A nanobody against dTMP kinase

The surface that this nanobody covered on dTMP kinase from Pentapetalae consisted of a short β-strand, the loop leading into it, and parts of two helices. It presented a mixture of charged side chains, nonpolar side chains and exposed backbone. All structures here were computed rather than measured, so every effect on binding is a prediction.

Target sequence: MISSYLANQSNLDDRAIHLLFSAIRWEKRSLMESKLRSGTTLIVDRYSFSGVAFSSAKGLDMKWCKAPEAGLLAPDVVIYLDISRAAERGGYGGERYEKLEFQKKVAQSYTTLQDSTWKIVDATLPIEIVEEQLRRIVVECVMTCHKGKPFAHLWQN

Starting nanobody: QVQLVESGGGLVQAGDSLRLACAASGITFSIIVMGWFRQAPGKEREYIARITISNGITYYADSVKGRYTISRDNAKNTAYLQMNSLKPEDTANYYCAALRAYLDDGMIALNLYWGQGTQVTVSS

Folding the sequences together gives this model.
Amino acid sequence: MISSYLANQSNLDDRAIHLLFSAIRWEKRSLMESKLRSGTTLIVDRYSFSGVAFSSAKGLDMKWCKAPEAGLLAPDVVIYLDISRAAERGGYGGERYEKLEFQKKVAQSYTTLQDSTWKIVDATLPIEIVEEQLRRIVVECVMTCHKGKPFAHLWQN
Amino acid sequence: QVQLVESGGGLVQAGDSLRLACAASGITFSIIVMGWFRQAPGKEREYIARITISNGITYYADSVKGRYTISRDNAKNTAYLQMNSLKPEDTANYYCAALRAYLDDGMIALNLYWGQGTQVTVSS
Repeated sequence: MISSYLANQSNLDDRAIHLLFSAIRWEKRSLMESKLRSGTTLIVDRYSFSGVAFSSAKGLDMKWCKAPEAGLLAPDVVIYLDISRAAERGGYGGERYEKLEFQKKVAQSYTTLQDSTWKIVDATLPIEIVEEQLRRIVVECVMTCHKGKPFAHLWQN
Repeated sequence: QVQLVESGGGLVQAGDSLRLACAASGITFSIIVMGWFRQAPGKEREYIARITISNGITYYADSVKGRYTISRDNAKNTAYLQMNSLKPEDTANYYCAALRAYLDDGMIALNLYWGQGTQVTVSS
């Protein structure tokens, strides 16, 4: 419900949008824990890192953006699809220049958020090569399964 | 939802070859990877080989590289492990595994399914 509402809104306050996405992640937490405890691996498309990076790029304070996410499940692996080389080669038209500058701010925010769990993948490579790199990362994670590892939580340090 | 049946194990002499088969049944259309593990007595389970169903790309652990070959027959939902130049240290229970991927509540869920294992014993 909340995600469908957000997909159809274009003029919400940036703080409201940020908090609504945080609420969606909290709504899913207990389900994710249950699936993880049963032995299922979950791939989550866009998570707290995206929420923080995009909101920070819009001018919201990063500490404020991280606060409502603190205590959510931390991923075992974060796969970051880096398009920075494509952005460097992109056209610099007036309208596209503003979108390029925003994407640079998002990329800067991701750099600040990175830690040892991140795997950086060059997303400007041919799609077949990117797909194989992603498959390798995911399969290795699943095959080396962290038995008995306690859940980690975001941004409590 | 996915059942895996291994076959082809047995007792052989050092230097011999064996071919293991793993037939998958159930919800097989969403299997993206099939692979093999082995567990020798008193040791942890070792990941030794895998094959990607869609494009046939393979991986081998260093302990078996050059001696083992994994292949697939997608029409039969079966993976094969050809084991050549067998050594006594290859003695283990060999397990087939299949990784199934599907959508669940807007997330991609991955489940790893296991066979019951087939014993390979290599005598000197």

Residues are numbered sequentially along each chain, without an antibody numbering scheme. In the starting model, the binder's third complementarity-determining region (CDR3) lay along the strand and the first helix, while CDR2 and the framework met the second helix. Each mutant of the binder was compared with the baseline, meaning the best design up to that point.

The first mutant carried serine in place of Thr52, lysine in place of Ile57 and leucine in place of Ala109. Predicted affinity decreased. Leu109 rested against target Lys35, Thr40 and Leu42, where alanine had made little contact, and Lys57 still lay against target Glu132. Ser52, however, only grazed target Arg135, on which threonine had packed. The missing methyl group may have mattered, but the three effects could not be separated.

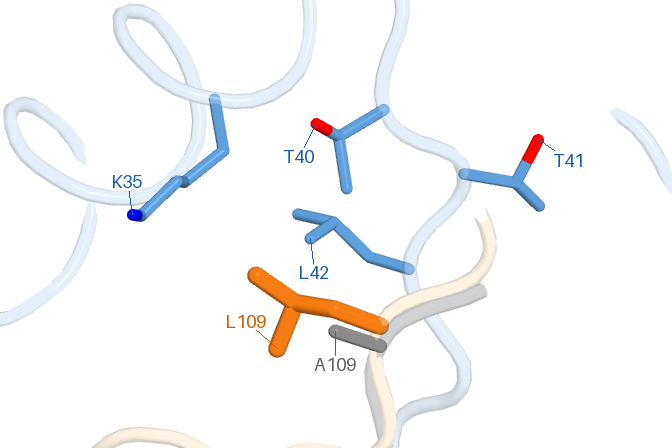
Leucine in place of Ala109, with the old side chain gray, the new one orange, and target Lys35, Thr40, Thr41 and Leu42 blue. Here and below, any dashes link polar atoms that lie close in one sampled model; the description keeps to bonds found in a majority of the models.

Glycine in place of Asp104, together with arginine in place of Leu110, was predicted to be severely damaging. Asp104 had formed a salt bridge with target Lys35. Leu110 had made a backbone hydrogen bond with target Thr41 and covered both that residue and Ile43. The mutant could not be placed reliably on the target, plausibly because it removed an ion pair and brought charge to a nonpolar contact.

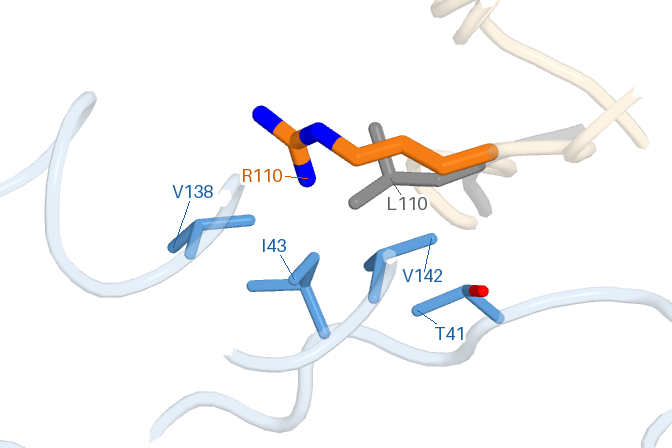
Arginine in place of Leu110, beside target Thr41, Ile43, Val138 and Val142.

With tryptophan in place of Met107, predicted affinity increased. Methionine had touched target Met32, Leu42 and Val44; the indole ring kept these partners and added Lys28, Leu31 and Lys35. Its broad face probably filled the space between helix and strand more completely, with the lysines offering their hydrocarbon stems. Nearby, binder Asp105 exchanged a backbone hydrogen bond to target Lys28 for a salt bridge with Lys35. This mutant became the baseline.

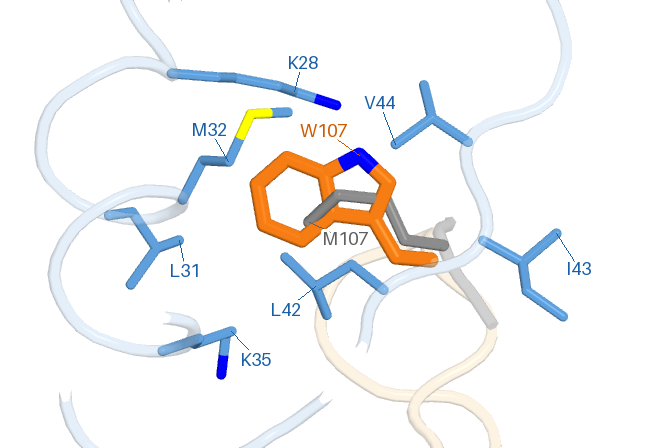
Tryptophan in place of Met107, among target Lys28, Leu31, Met32, Lys35, Leu42 and Val44.

Tyrosine in place of Leu103 was predicted to be tolerated, with no clear gain. Neither side chain made a lasting contact with the target, a reminder that a CDR3 residue need not belong to the interface. Leucine was retained.

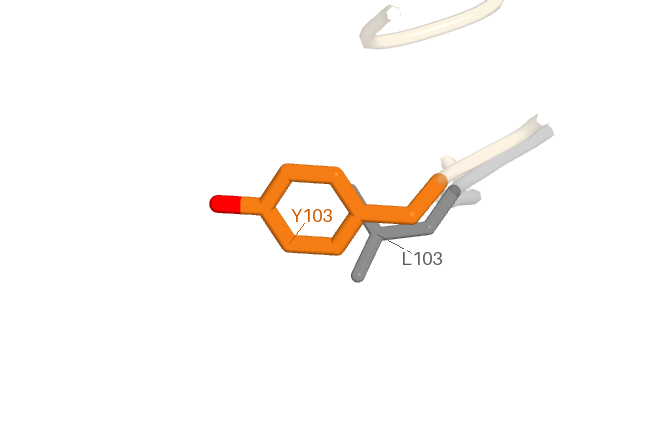
Tyrosine in place of Leu103, with no target residue near enough to be drawn.

The next mutant combined arginine in place of Asp104, arginine in place of Ile108 and lysine in place of Leu110, and its predicted affinity decreased sharply. No dependable complex emerged. In the baseline, Ile108 and Leu110 had paired backbone to backbone with target Ile43 and Thr41, as neighboring strands do in a sheet. Charged side chains may have disrupted the packing around that pairing, and Arg104 would be expected to repel target Lys35.

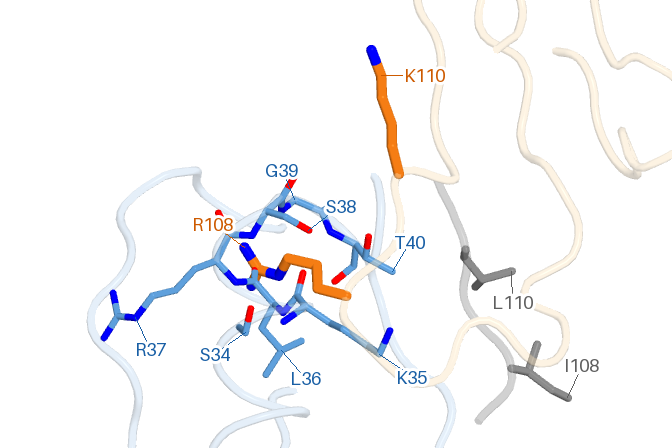
Arginine in place of Ile108 and lysine in place of Leu110, superimposed on the baseline pose near target Ser34 through Thr40.

A large decrease in predicted affinity followed leucine in place of Tyr102, tryptophan in place of Ile108 and asparagine in place of Leu110.

Wait-free restatement is not needed for the contacts: Tyr102 had only brushed target Thr40, so the two strand positions were the likelier cause. Tryptophan may have been too bulky and asparagine too polar, although the mutant's position on the target was too uncertain to confirm either idea.

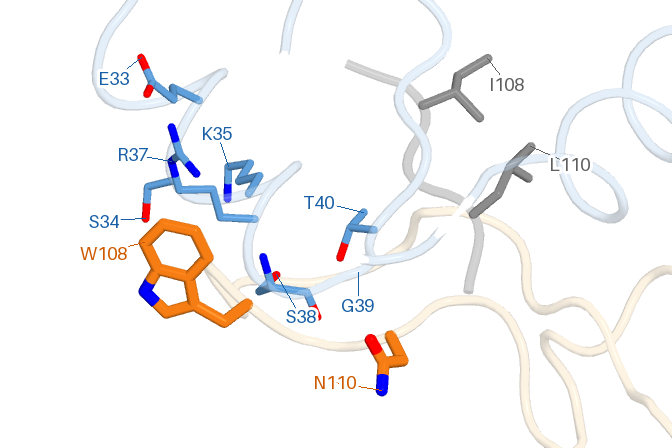
Asparagine in place of Leu110 and tryptophan in place of Ile108, laid onto the baseline pose near target Lys35, Arg37 and Thr40.

Glutamate in place of Asp105 and aspartate in place of Ala109 were together predicted to be very damaging. Asp109 gained a salt bridge with target Lys35, but position 105 lost its own. Packing was also lost between binder Asp104 and target Lys35, binder Ile108 and target Ile43, and binder Thr52 and target Arg135. The new ion pair thus seemed to displace existing interactions instead of adding to them.

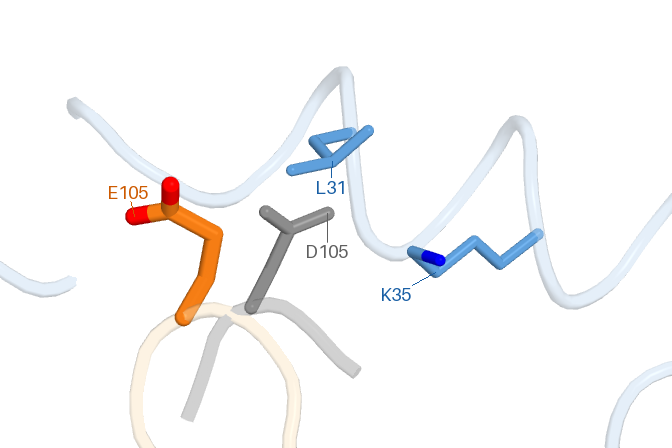
Glutamate in place of Asp105, beside target Leu31 and Lys35.

With histidine in place of Tyr102 and arginine in place of Trp107, predicted affinity decreased steeply. The model gave no trustworthy arrangement of the two proteins. Tyr102 had been peripheral, whereas Trp107 had lain among target Leu31, Met32, Leu42 and Val44, flanked by Lys28 and Lys35. A positive side chain was probably ill suited to a nonpolar site with a positive rim.

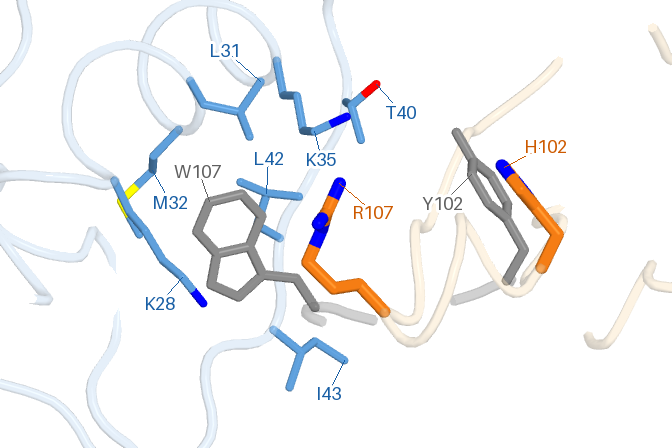
Arginine in place of Trp107 and histidine in place of Tyr102, overlaid on the baseline pose with target Lys28, Met32, Lys35, Thr40 and Leu42.

Glutamine in place of Asn55 decreased predicted affinity. A glancing contact with target Arg135 disappeared, while binder Arg50 came to rest against that same arginine. These small changes did not clearly explain the result.

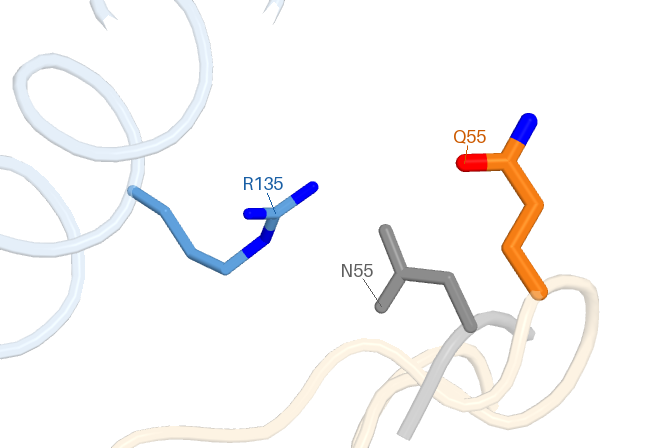
Glutamine in place of Asn55, near target Arg135.

Glutamate in place of Arg50, paired with arginine in place of Leu110, was predicted to be highly damaging. Binder Arg50 had formed a salt bridge with target Glu132 in the baseline and leaned on Val139, so reversing its charge could have introduced repulsion. The mutant had no well-defined binding mode, however, and the loss of Leu110 might alone have accounted for that.

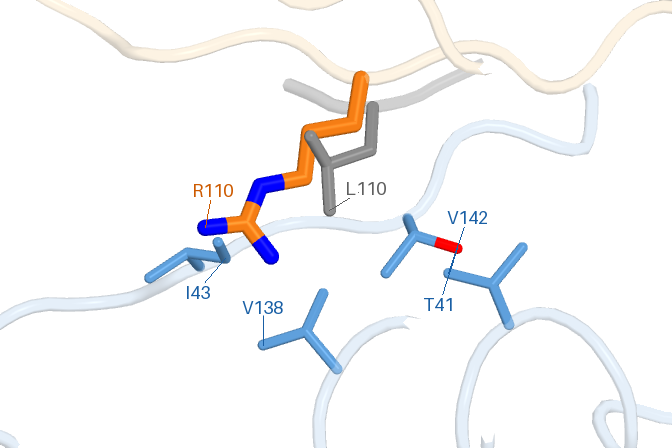
Arginine in place of Leu110, set on the baseline pose beside target Thr41, Ile43, Val138 and Val142.

Tyrosine in place of Thr52 left predicted affinity essentially unchanged. The ring still packed against target Arg135 and also reached Val139, but threonine's hydrogen bond to Arg135 was lost. Elsewhere, binder Tyr59 gained a hydrogen bond to target Glu132, while binder Leu112 lost its packing against target Val142. Gains and losses apparently balanced, and the baseline stood.

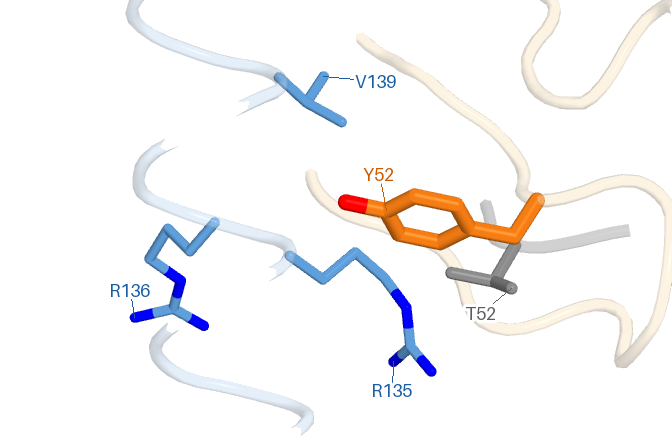
Tyrosine in place of Thr52, beside target Arg135, Arg136 and Val139.

Another mutant had phenylalanine in place of Tyr59, threonine in place of Asp104 and phenylalanine in place of Leu110. Its predicted affinity decreased greatly. Position 59 had no steady contact before or after, and Thr104 reduced the salt bridge with target Lys35 to a hydrogen bond. Phe110 kept the backbone pairing and reached target Val138 and Val142, but binder Ile108 and Leu112 lost their packing on target Ile43 and Val142, respectively. The lost charge, crowding by the ring, or both may have been responsible.

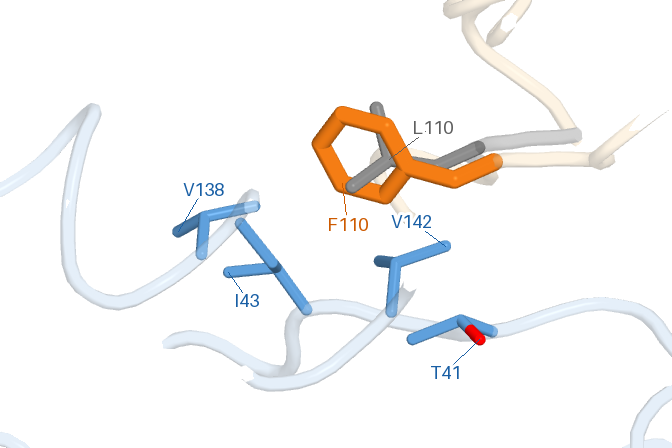
Phenylalanine in place of Leu110, among target Thr41, Ile43, Val138 and Val142.

Lysine in place of Arg50, with histidine in place of Tyr59, was predicted to be damaging. Although still positive, Lys50 made no salt bridge with target Glu132 and scarcely reached Val139. Neither residue at position 59 engaged the target consistently, which suggested that arginine's length and broad guanidinium group mattered in addition to its charge.

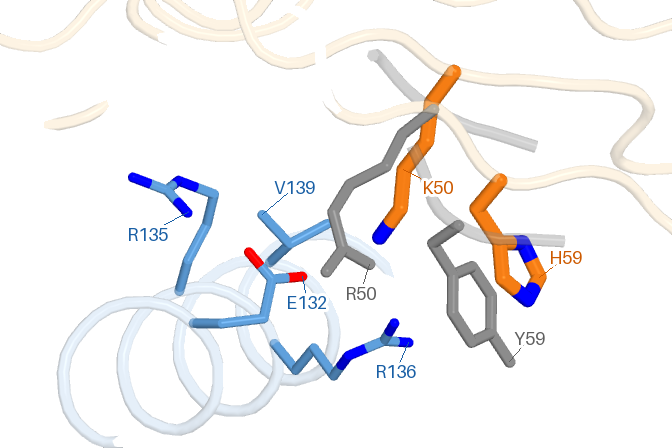
Lysine in place of Arg50 and histidine in place of Tyr59, near target Glu132, Arg135, Arg136 and Val139.

When tyrosine in place of Thr52 was combined with isoleucine in place of Leu99, predicted affinity increased. Leucine had only skimmed target Val139 and Val142, whereas isoleucine, branched nearer the backbone, sat against both and against Met143. Tyr52 again covered target Arg135 and Val139. Because the tyrosine alone had been neutral, the gain pointed to Ile99, by itself or in cooperation with Tyr52. Both mutations entered the baseline.

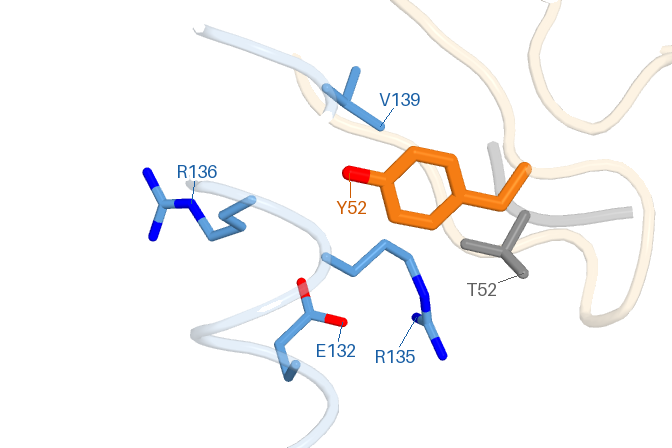
Tyrosine in place of Thr52, with target Glu132, Arg135, Arg136 and Val139.

Alanine in place of Val33, glycine in place of Ile57 and glutamate in place of Asp104 were jointly predicted to be advantageous. Glu104 preserved the salt bridge with target Lys35, Ala33 drew back from target Val139, and position 57 had no persistent contact either way. Binder Arg50 was no longer close to the like charge of target Arg136, although binder Tyr59 lost its hydrogen bond to target Glu132. Relief of repulsion may have helped, but the contacts singled out no one mutation. All three were carried forward.

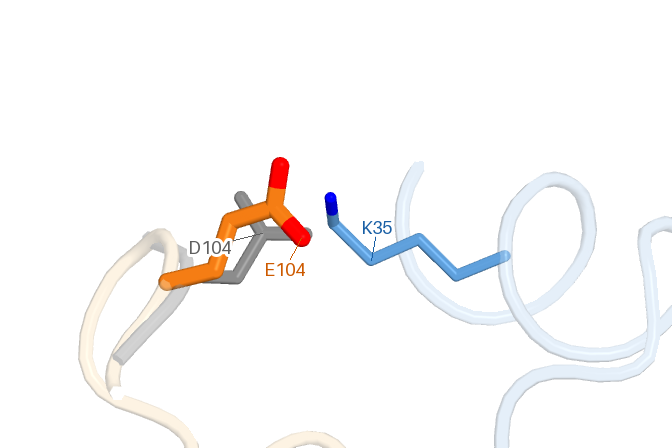
Glutamate in place of Asp104, beside target Lys35.

With lysine in place of Leu110 and tyrosine in place of Asn111, predicted affinity decreased drastically. In this baseline, Leu110 had spanned target Thr41, Ile43, Val138 and Val142, and Asn111 had hydrogen-bonded to target Thr40. No credible bound structure was obtained, perhaps because lysine put a charge in that largely nonpolar patch while tyrosine disturbed the polar contact beside it.

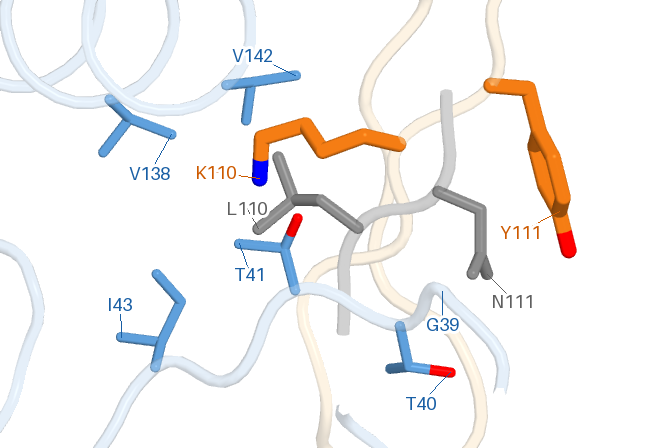
Lysine in place of Leu110 and tyrosine in place of Asn111, near target Thr40, Thr41, Ile43, Val138 and Val142.

The best design overall differed from the start by Ala33, Tyr52, Gly57, Ile99, Glu104 and Trp107. Its predicted affinity was far higher, and its interface was modeled with confidence.

Final nanobody: QVQLVESGGGLVQAGDSLRLACAASGITFSIIAMGWFRQAPGKEREYIARIYISNGGTYYADSVKGRYTISRDNAKNTAYLQMNSLKPEDTANYYCAAIRAYLEDGWIALNLYWGQGTQVTVSS

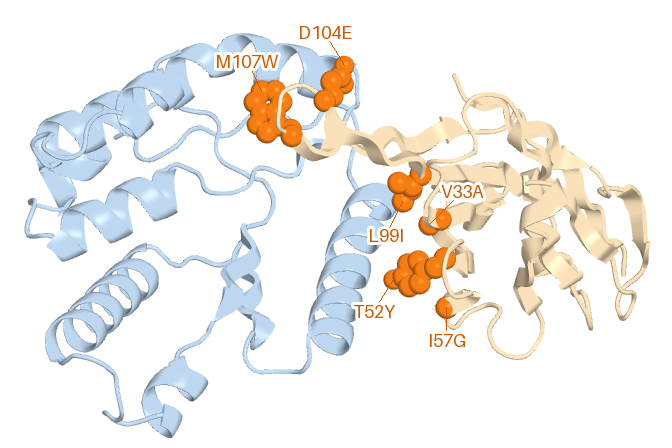
The whole final complex, with the target pale blue, the binder pale orange and the side chains that differ from the start as orange spheres.

Against this target, the predictions favored a CDR3 that paired with the exposed strand through binder Ile108 and Leu110, with Asn111 bonded to target Thr40. They favored a large aromatic side chain at binder position 107 and acidic residues at 104 and 105 beside target Lys35. Over the helix bearing target Val139, Val142 and Met143, the preferred binder combined Ile99 with Tyr52 and kept Arg50, supported by Phe37, Tyr47 and Leu112. The changes to avoid, mostly inferred from mutants with several mutations, were positive charge at binder position 107, charged, polar or bulkier residues at 108 and 110, loss of the acid at 104, an extra acid at 109, and replacement of Arg50 or Asn55.